# Tuning a minibinder against a Runella DUF4974 protein

The target is a DUF4974 domain-containing protein from Runella: MPNQYAFYSAADFVIDDAFLKHQLTPTPASTDWWNSWLAENPSQQEEWNKAVQLLEAVRLGLNDYTRTYLTPETEAMLLSRIQATNRLHDEEEAPTRSLWSQPWIRYVAAASVVGLIGIGWWGQQSFQRRTQPYQAYVATLDESKIEKVNQGDKPLYFQLPDGSKVTLFAKSRLSFDHFFGKKNRSVYLSGKAFFEVKKQPNSPFFVYANELVTKVLGTSFVVQAYPNDKQVEVQVKTGKVSVFTQNDPSKAQKLSNRELEGIVLTPNQQITLNRQELRLARALVPEPQLLAQPIPLPAFEFEEAPVPQVLDLIEKAYGIHIVYDAELLSSCTLTASLSEESLAQKIKLICQAIDATSETIDAQIIIYSKGCH

The starting design is a 70-residue minibinder: MSLKRLQDRASIAFYKALKYLRNDDEPLFINKVFFNGGDDIDDDIKEIKEKYKEKYIEYIKKILIIFKKL

Predicted starting complex, target first:
Amino acid sequence: MPNQYAFYSAADFVIDDAFLKHQLTPTPASTDWWNSWLAENPSQQEEWNKAVQLLEAVRLGLNDYTRTYLTPETEAMLLSRIQATNRLHDEEEAPTRSLWSQPWIRYVAAASVVGLIGIGWWGQQSFQRRTQPYQAYVATLDESKIEKVNQGDKPLYFQLPDGSKVTLFAKSRLSFDHFFGKKNRSVYLSGKAFFEVKKQPNSPFFVYANELVTKVLGTSFVVQAYPNDKQVEVQVKTGKVSVFTQNDPSKAQKLSNRELEGIVLTPNQQITLNRQELRLARALVPEPQLLAQPIPLPAFEFEEAPVPQVLDLIEKAYGIHIVYDAELLSSCTLTASLSEESLAQKIKLICQAIDATSETIDAQIIIYSKGCH
Amino acid sequence: MSLKRLQDRASIAFYKALKYLRNDDEPLFINKVFFNGGDDIDDDIKEIKEKYKEKYIEYIKKILIIFKKL
């Protein structure tokens, strides 16, 4: 056979329909065919291996994104729709006669009405619990609970029994069990608070705020979760923060595990939960700040500096990830003073200087370039 | 092209594709079914895999087409 694959690069393989079908949905026939072809074309083994590695890297990245952003509620709803559609073809119902003419049907009808009223009452109860999660949390605490309330406009400062510091903002409440710091470190929040949590790796700290659970080991972070907000927001100042929803299927494991699992936020990152869709979105905070360093980083003063070195310094200074083609940009240089510029302005000025563009996606800065000549 | 440059371009293509997939739950659900399909015990999941395998290939191919255009 003429063999177009004999001259394929890895980039040609990964968009080939026969290659993709084999790699993603293998059959014994496709496996035999490709194994035989590789045996007859050993010079293509390197490009084949690169193509397989590239495809697997994309699959792993997409799976990590899916685990992060596909909510269990949405998953269950989509699965239920698909299963219901499949079952519609298996049932036909005979025409029904009027049942109202039979005396015993009046008793069944009355029971059905009572049942529908009960279902409506339970549905209203469930709706109220969804819209007032703080009251539901506090109701599970015993009578010896501790509540801090800020009715005023100025921040309220206090210390938790474990030595952690809380700044409770206007119109906010925070509750915890009197056993806090002895058995667990769990707090329940309505409104906005800044937490400076004392580092205890063996005793995780949990913030329950609306539908979001925030887990930390010793960090500083902000939670905003007012009762009528459409969103819940968590911003990280220092350390690492893990977040998950109350309906997470792995909730029990995440509550009992001492490690941070799932979506992990680092400094200058934030997460927003849409409360209706239960969808999480990770982003950079609006005003990213330079991180404290043990040894001061060099000033952002560059003279004919390779752009990859400039970007690496920015990554370290802000604790962020910048995605770009390093080999392509290695020929680009920068002469600039960026010390007084925000992160957004630093990236904008670099991109302008090398005729590139950028985007921020999932708290990553992506740089698109054709290189420098 | 070096392996490092292929990896860098793959990362760029992945994040670019995520921009278009961010608010569509169907591609994410299909991806979960096929990637995590270790629950092969459930006959309903097997039926879903068979129904959607071509859509799964299509979603993966969209990401890889972005890679090639870079």

The binder has three helices. Helix 1 lies against target strands and loops around Val323, Asp325 and Tyr368. Helix 2 meets a largely helical target stretch from Arg59 to Ile82, and helix 3 runs along target helices bearing Val14, Leu24 and Leu54.

All structures and effects on binding here are computed predictions, not measurements. Each trial alters the current lead, the best design so far.

## 1. Aspartate 8 to glutamate and phenylalanine 29 to leucine

There is reason to expect that these mutations together make binding neither stronger nor weaker. In helix 1, Glu8 keeps the hydrogen bond to the backbone of target Ala326, but still puts negative charge beside target Asp325. In helix 2, the smaller Leu29 retains target Leu78 and Leu79 while losing Leu70, Glu75 and Ile82. New salt bridges from binder Arg5 and Arg9 may compensate. The starting design remains the current lead.

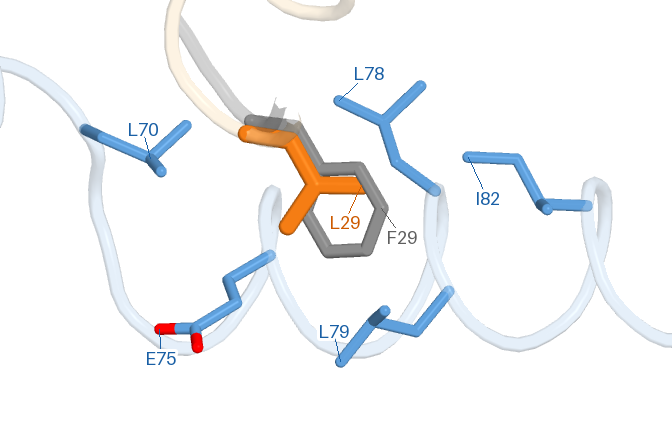
Phenylalanine 29 (gray) to leucine (orange), with target Leu70, Glu75, Leu78, Leu79 and Ile82 in blue. Here and below, any dashes link polar atoms that lie close in one sampled model; the text follows the consensus of the predictions, so the two can differ.

## 2. Leucine 64 to tryptophan

It would seem that tryptophan here leaves predicted affinity far lower. Leu64, in helix 3, nestles against target Val14 and Leu54, whereas the variant cannot be placed reliably on the target. The double ring may fit this hydrophobic patch poorly, and leucine stays.

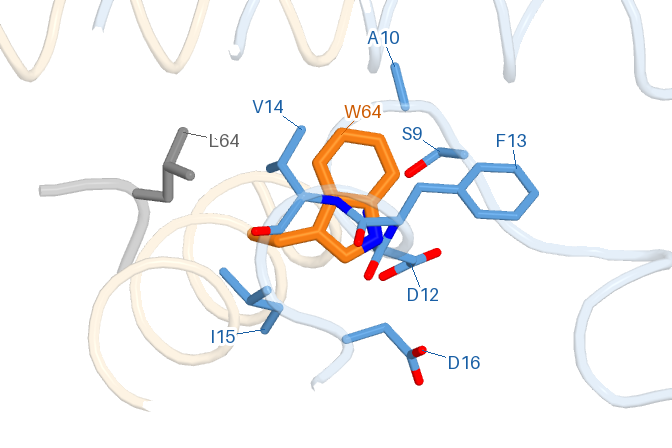
Leucine 64 to tryptophan, overlaid on the current lead's pose, with target Phe13, Val14 and Ile15.

## 3. Leucine 64 to methionine

Methionine at the same position appears highly detrimental to predicted binding. Leucine's contacts with target Val14 and Leu54 again give way to an uncertain complex. Since methionine is hydrophobic and similar in size, leucine's branched shape may be what matters. The mutation is dropped.

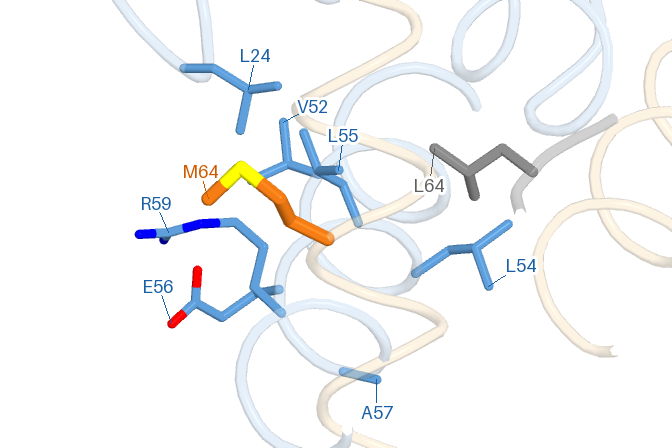
Leucine 64 to methionine, overlaid on the current lead's pose, with target Leu24, Leu54 and Leu55.

## 4. Phenylalanine 67 to threonine

In the threonine variant, modelled recognition of the target is much poorer. Phe67, near the end of helix 3, rests on target Ala11 and Leu54, and without it no dependable arrangement emerges. A small, polar threonine probably cannot cover that nonpolar surface, so phenylalanine stays.

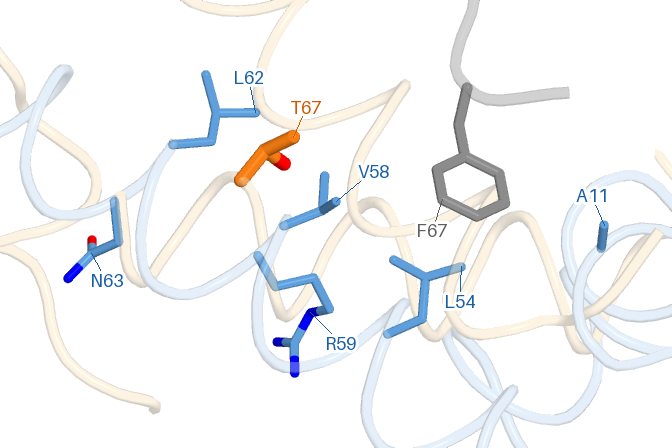
Phenylalanine 67 to threonine, overlaid on the current lead's pose, with target Ala11, Leu54 and Val58.

## 5. Tyrosine 15 to phenylalanine

There is reason to expect that phenylalanine here makes binding much weaker. Tyr15, in helix 1, lies on target strand residues Val323, Gln364 and Ile366, while the variant's placement is uncertain. Only a hydroxyl is removed, and these contacts do not explain so large a loss. Tyrosine is retained.

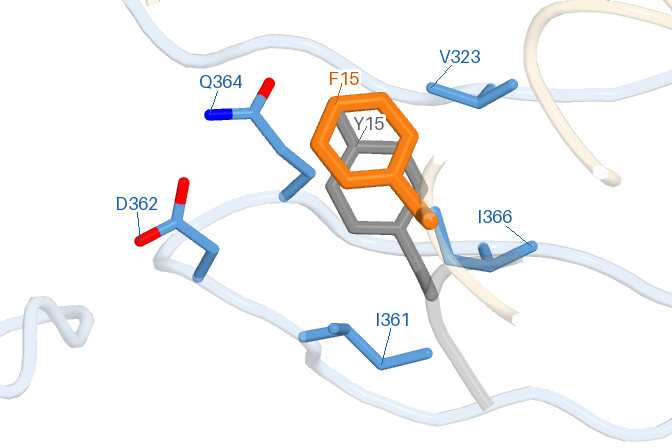
Tyrosine 15 to phenylalanine, with target Val323, Asp362, Gln364 and Ile366.

## 6. Arginine 22 to serine

It would seem that serine here leaves predicted affinity about where it was. Arg22, in helix 1, only grazes target Tyr65, Arg279, Ile361 and Asp362, and serine still brushes the first two. There is apparently little to lose, and the current lead stands.

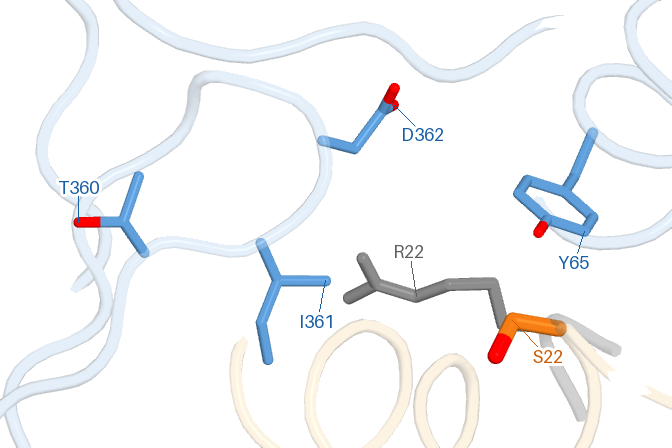
Arginine 22 to serine, with target Tyr65, Ile361 and Asp362.

## 7. Arginine 5 to serine

Serine at position 5 appears beneficial to predicted binding. Early in helix 1, Arg5 lies against target Asp325, Glu327 and Leu328, forming a salt bridge with Asp325. Serine instead hydrogen-bonds to that aspartate and still touches the glutamate. A short polar group may engage this acidic patch without the cost of immobilizing a long side chain. This variant becomes the current lead.

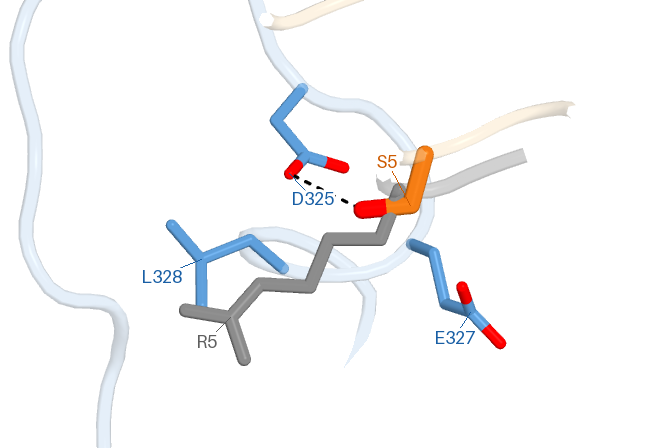
Arginine 5 to serine, with target Asp325, Glu327 and Leu328.

## 8. Leucine 64 to aspartate

In the aspartate variant, computed recognition of the target is far poorer. Where leucine sits against target Val14 and Leu54, aspartate yields no trustworthy complex and is discarded. Burying a charge is probably costly, and all three replacements together suggest a need for both hydrophobicity and leucine's shape.

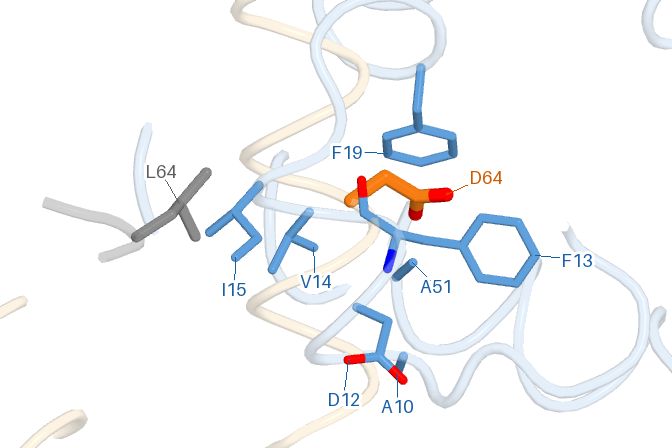
Leucine 64 to aspartate, overlaid on the current lead's pose, with target Phe13, Val14 and Ile15.

## 9. Arginine 9 to glutamate

There is reason to expect that this charge reversal makes binding much weaker. Arg9, in helix 1, leans on target Asp325, but the variant finds no convincing position. With binder Asp8 already nearby, another acid plausibly repels that aspartate. Arginine stays.

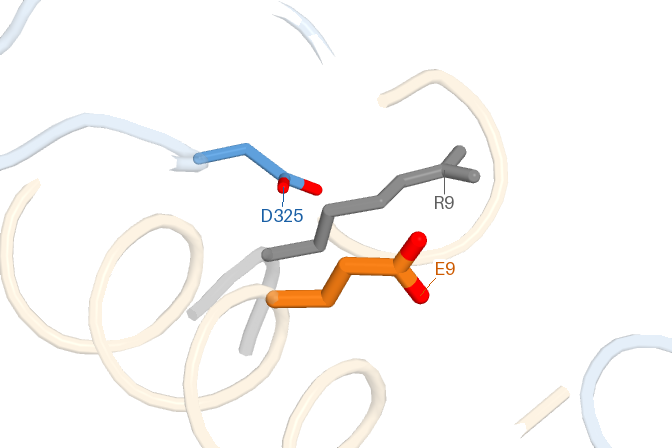
Arginine 9 to glutamate, with target Asp325.

## 10. Tyrosine 52 to leucine

It would seem that leucine here leaves modelled affinity essentially unchanged. Tyr52, in helix 3, presses against target Ile82, which leucine scarcely reaches. That contact may contribute little, and the current lead keeps tyrosine.

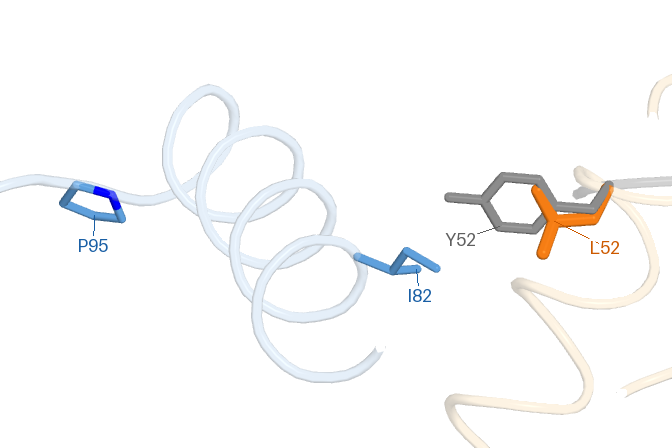
Tyrosine 52 to leucine, with target Ile82 and Pro95.

## 11. Asparagine 31 to arginine

Arginine at position 31 appears detrimental to predicted binding. Either side chain touches target Leu62 from helix 2. However, binder Leu28 loses target Thr66 and binder Phe35 loses target Leu60, although binder Arg22 gains a salt bridge to target Asp362. The longer, charged side chain may disturb the seating of its helix. Asparagine is kept.

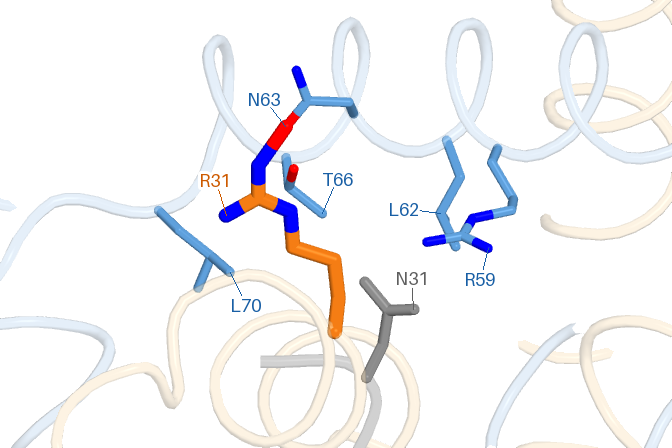
Asparagine 31 to arginine, with target Arg59, Leu62, Asn63 and Thr66.

## 12. Aspartate 25 to proline

In the proline variant, predicted recognition of the target is better. Asp25 touches target Leu70 and Thr74 and forms a salt bridge with target Arg279, while proline keeps only Thr74. Elsewhere, binder Arg9 gains a salt bridge to target Asp325, and binder Leu18 and Arg22 reach target Tyr69, though binder Leu28 loses some packing. Proline often suits the first turn of a helix and may steady helix 2. It joins Ser5 in the current lead.

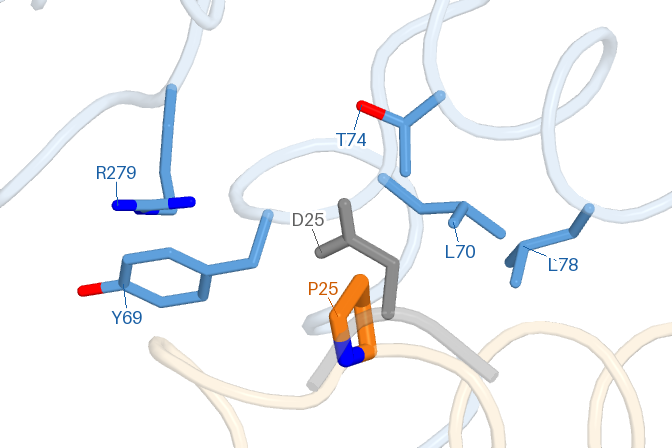
Aspartate 25 to proline, with target Tyr69, Leu70, Thr74, Leu78 and Arg279.

## 13. Leucine 6 to glutamine

There is reason to expect that glutamine here makes binding far weaker. Leu6, in helix 1, rests against target Lys50, whereas glutamine merely skims target Ala10, Lys50 and Leu54. Lysine's hydrocarbon stem may favor a nonpolar neighbor. The current lead keeps leucine.

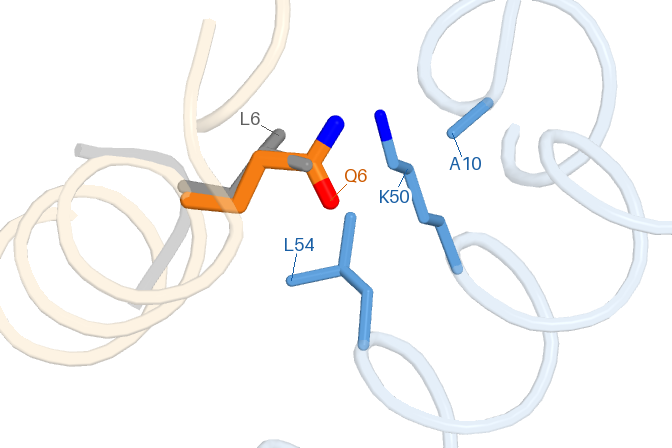
Leucine 6 to glutamine, with target Ala10, Lys50 and Leu54.

## 14. Tyrosine 15 to leucine and phenylalanine 35 to lysine

It would seem that this pair leaves predicted affinity lower. Binder Leu15 preserves the contacts with target Val323, Gln364 and Ile366, so the hydroxyl removed in trial 5 is not always needed for a defined complex. In helix 2, Lys35 keeps target Asn63 but loses Arg59 and Leu60, perhaps repelled by the arginine. Neither mutation can be blamed alone, and both are dropped.

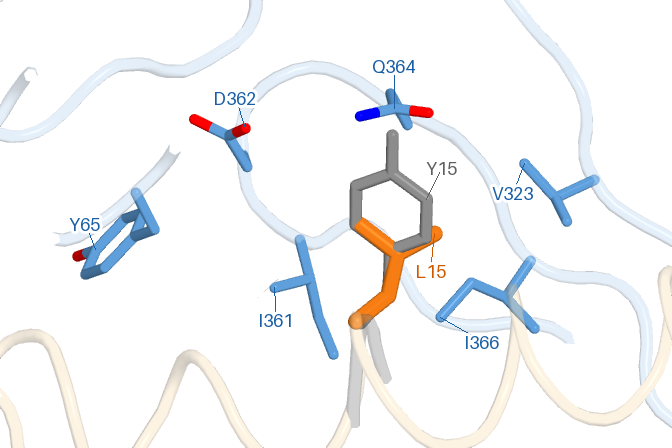
Tyrosine 15 to leucine, with target Val323, Gln364 and Ile366.

## 15. Phenylalanine 29 to isoleucine and aspartate 44 to glutamate

Together, these mutations appear beneficial to predicted binding. Binder Ile29 trades target Leu70 for Leu79 while keeping Glu75, Leu78 and Ile82. In helix 3, Asp44 hydrogen-bonds to target Gln83, whereas the longer Glu44 lies against it and forms a salt bridge with target Arg87. Either the altered hydrophobic fit or the added reach could be responsible, and both mutations are carried forward.

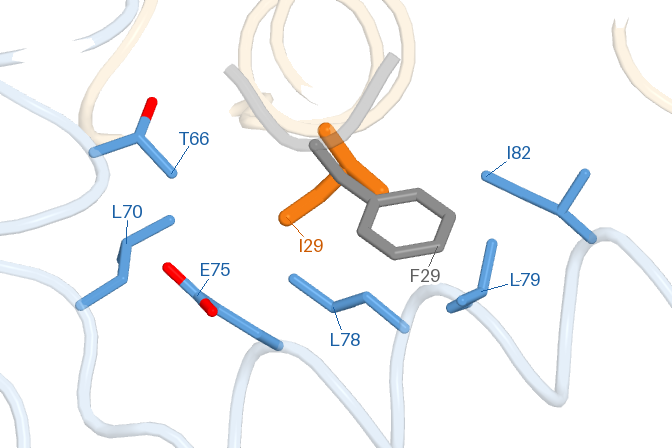
Phenylalanine 29 to isoleucine, with target Leu70, Glu75, Leu78, Leu79 and Ile82.

## What this target wants from a binder

The best design carries Ser5, Pro25, Ile29 and Glu44. Its interface is modelled with confidence, and it is predicted to bind far better than the starting design.

Its sequence is: MSLKSLQDRASIAFYKALKYLRNDPEPLIINKVFFNGGDDIDDEIKEIKEKYKEKYIEYIKKILIIFKKL

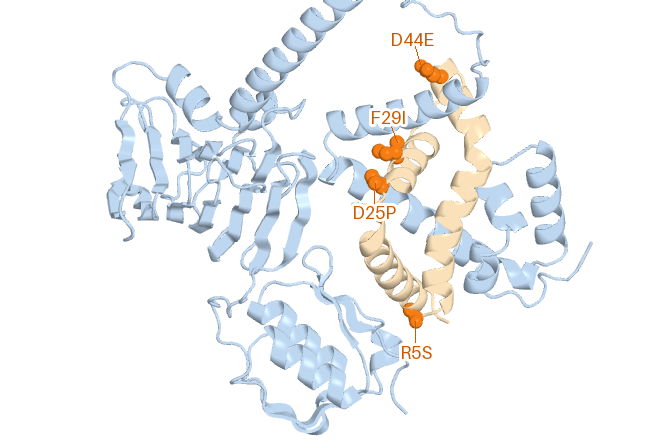
The final complex, with the target pale blue, the binder pale orange and the mutated side chains as orange spheres.

The predictions favor well-fitted packing residues on the binder: Leu6 against target Lys50, Tyr15 on the target's strands, and Leu64 and Phe67 on the patch around target Val14 and Leu54. Near target Asp325, they favor a small hydrogen-bonding residue at binder position 5 and arginine over an acid at 9. They also favor proline at 25, asparagine over arginine at 31, and isoleucine at 29 paired with glutamate at 44. Binder positions 22 and 52 each tolerate the smaller residue tried.

The predictions argue against polar replacements at binder positions 6, 64 and 67, and against combining Leu15 with Lys35. Even conservative changes, such as leucine 64 to methionine or tyrosine 15 to phenylalanine, can carry a large predicted cost.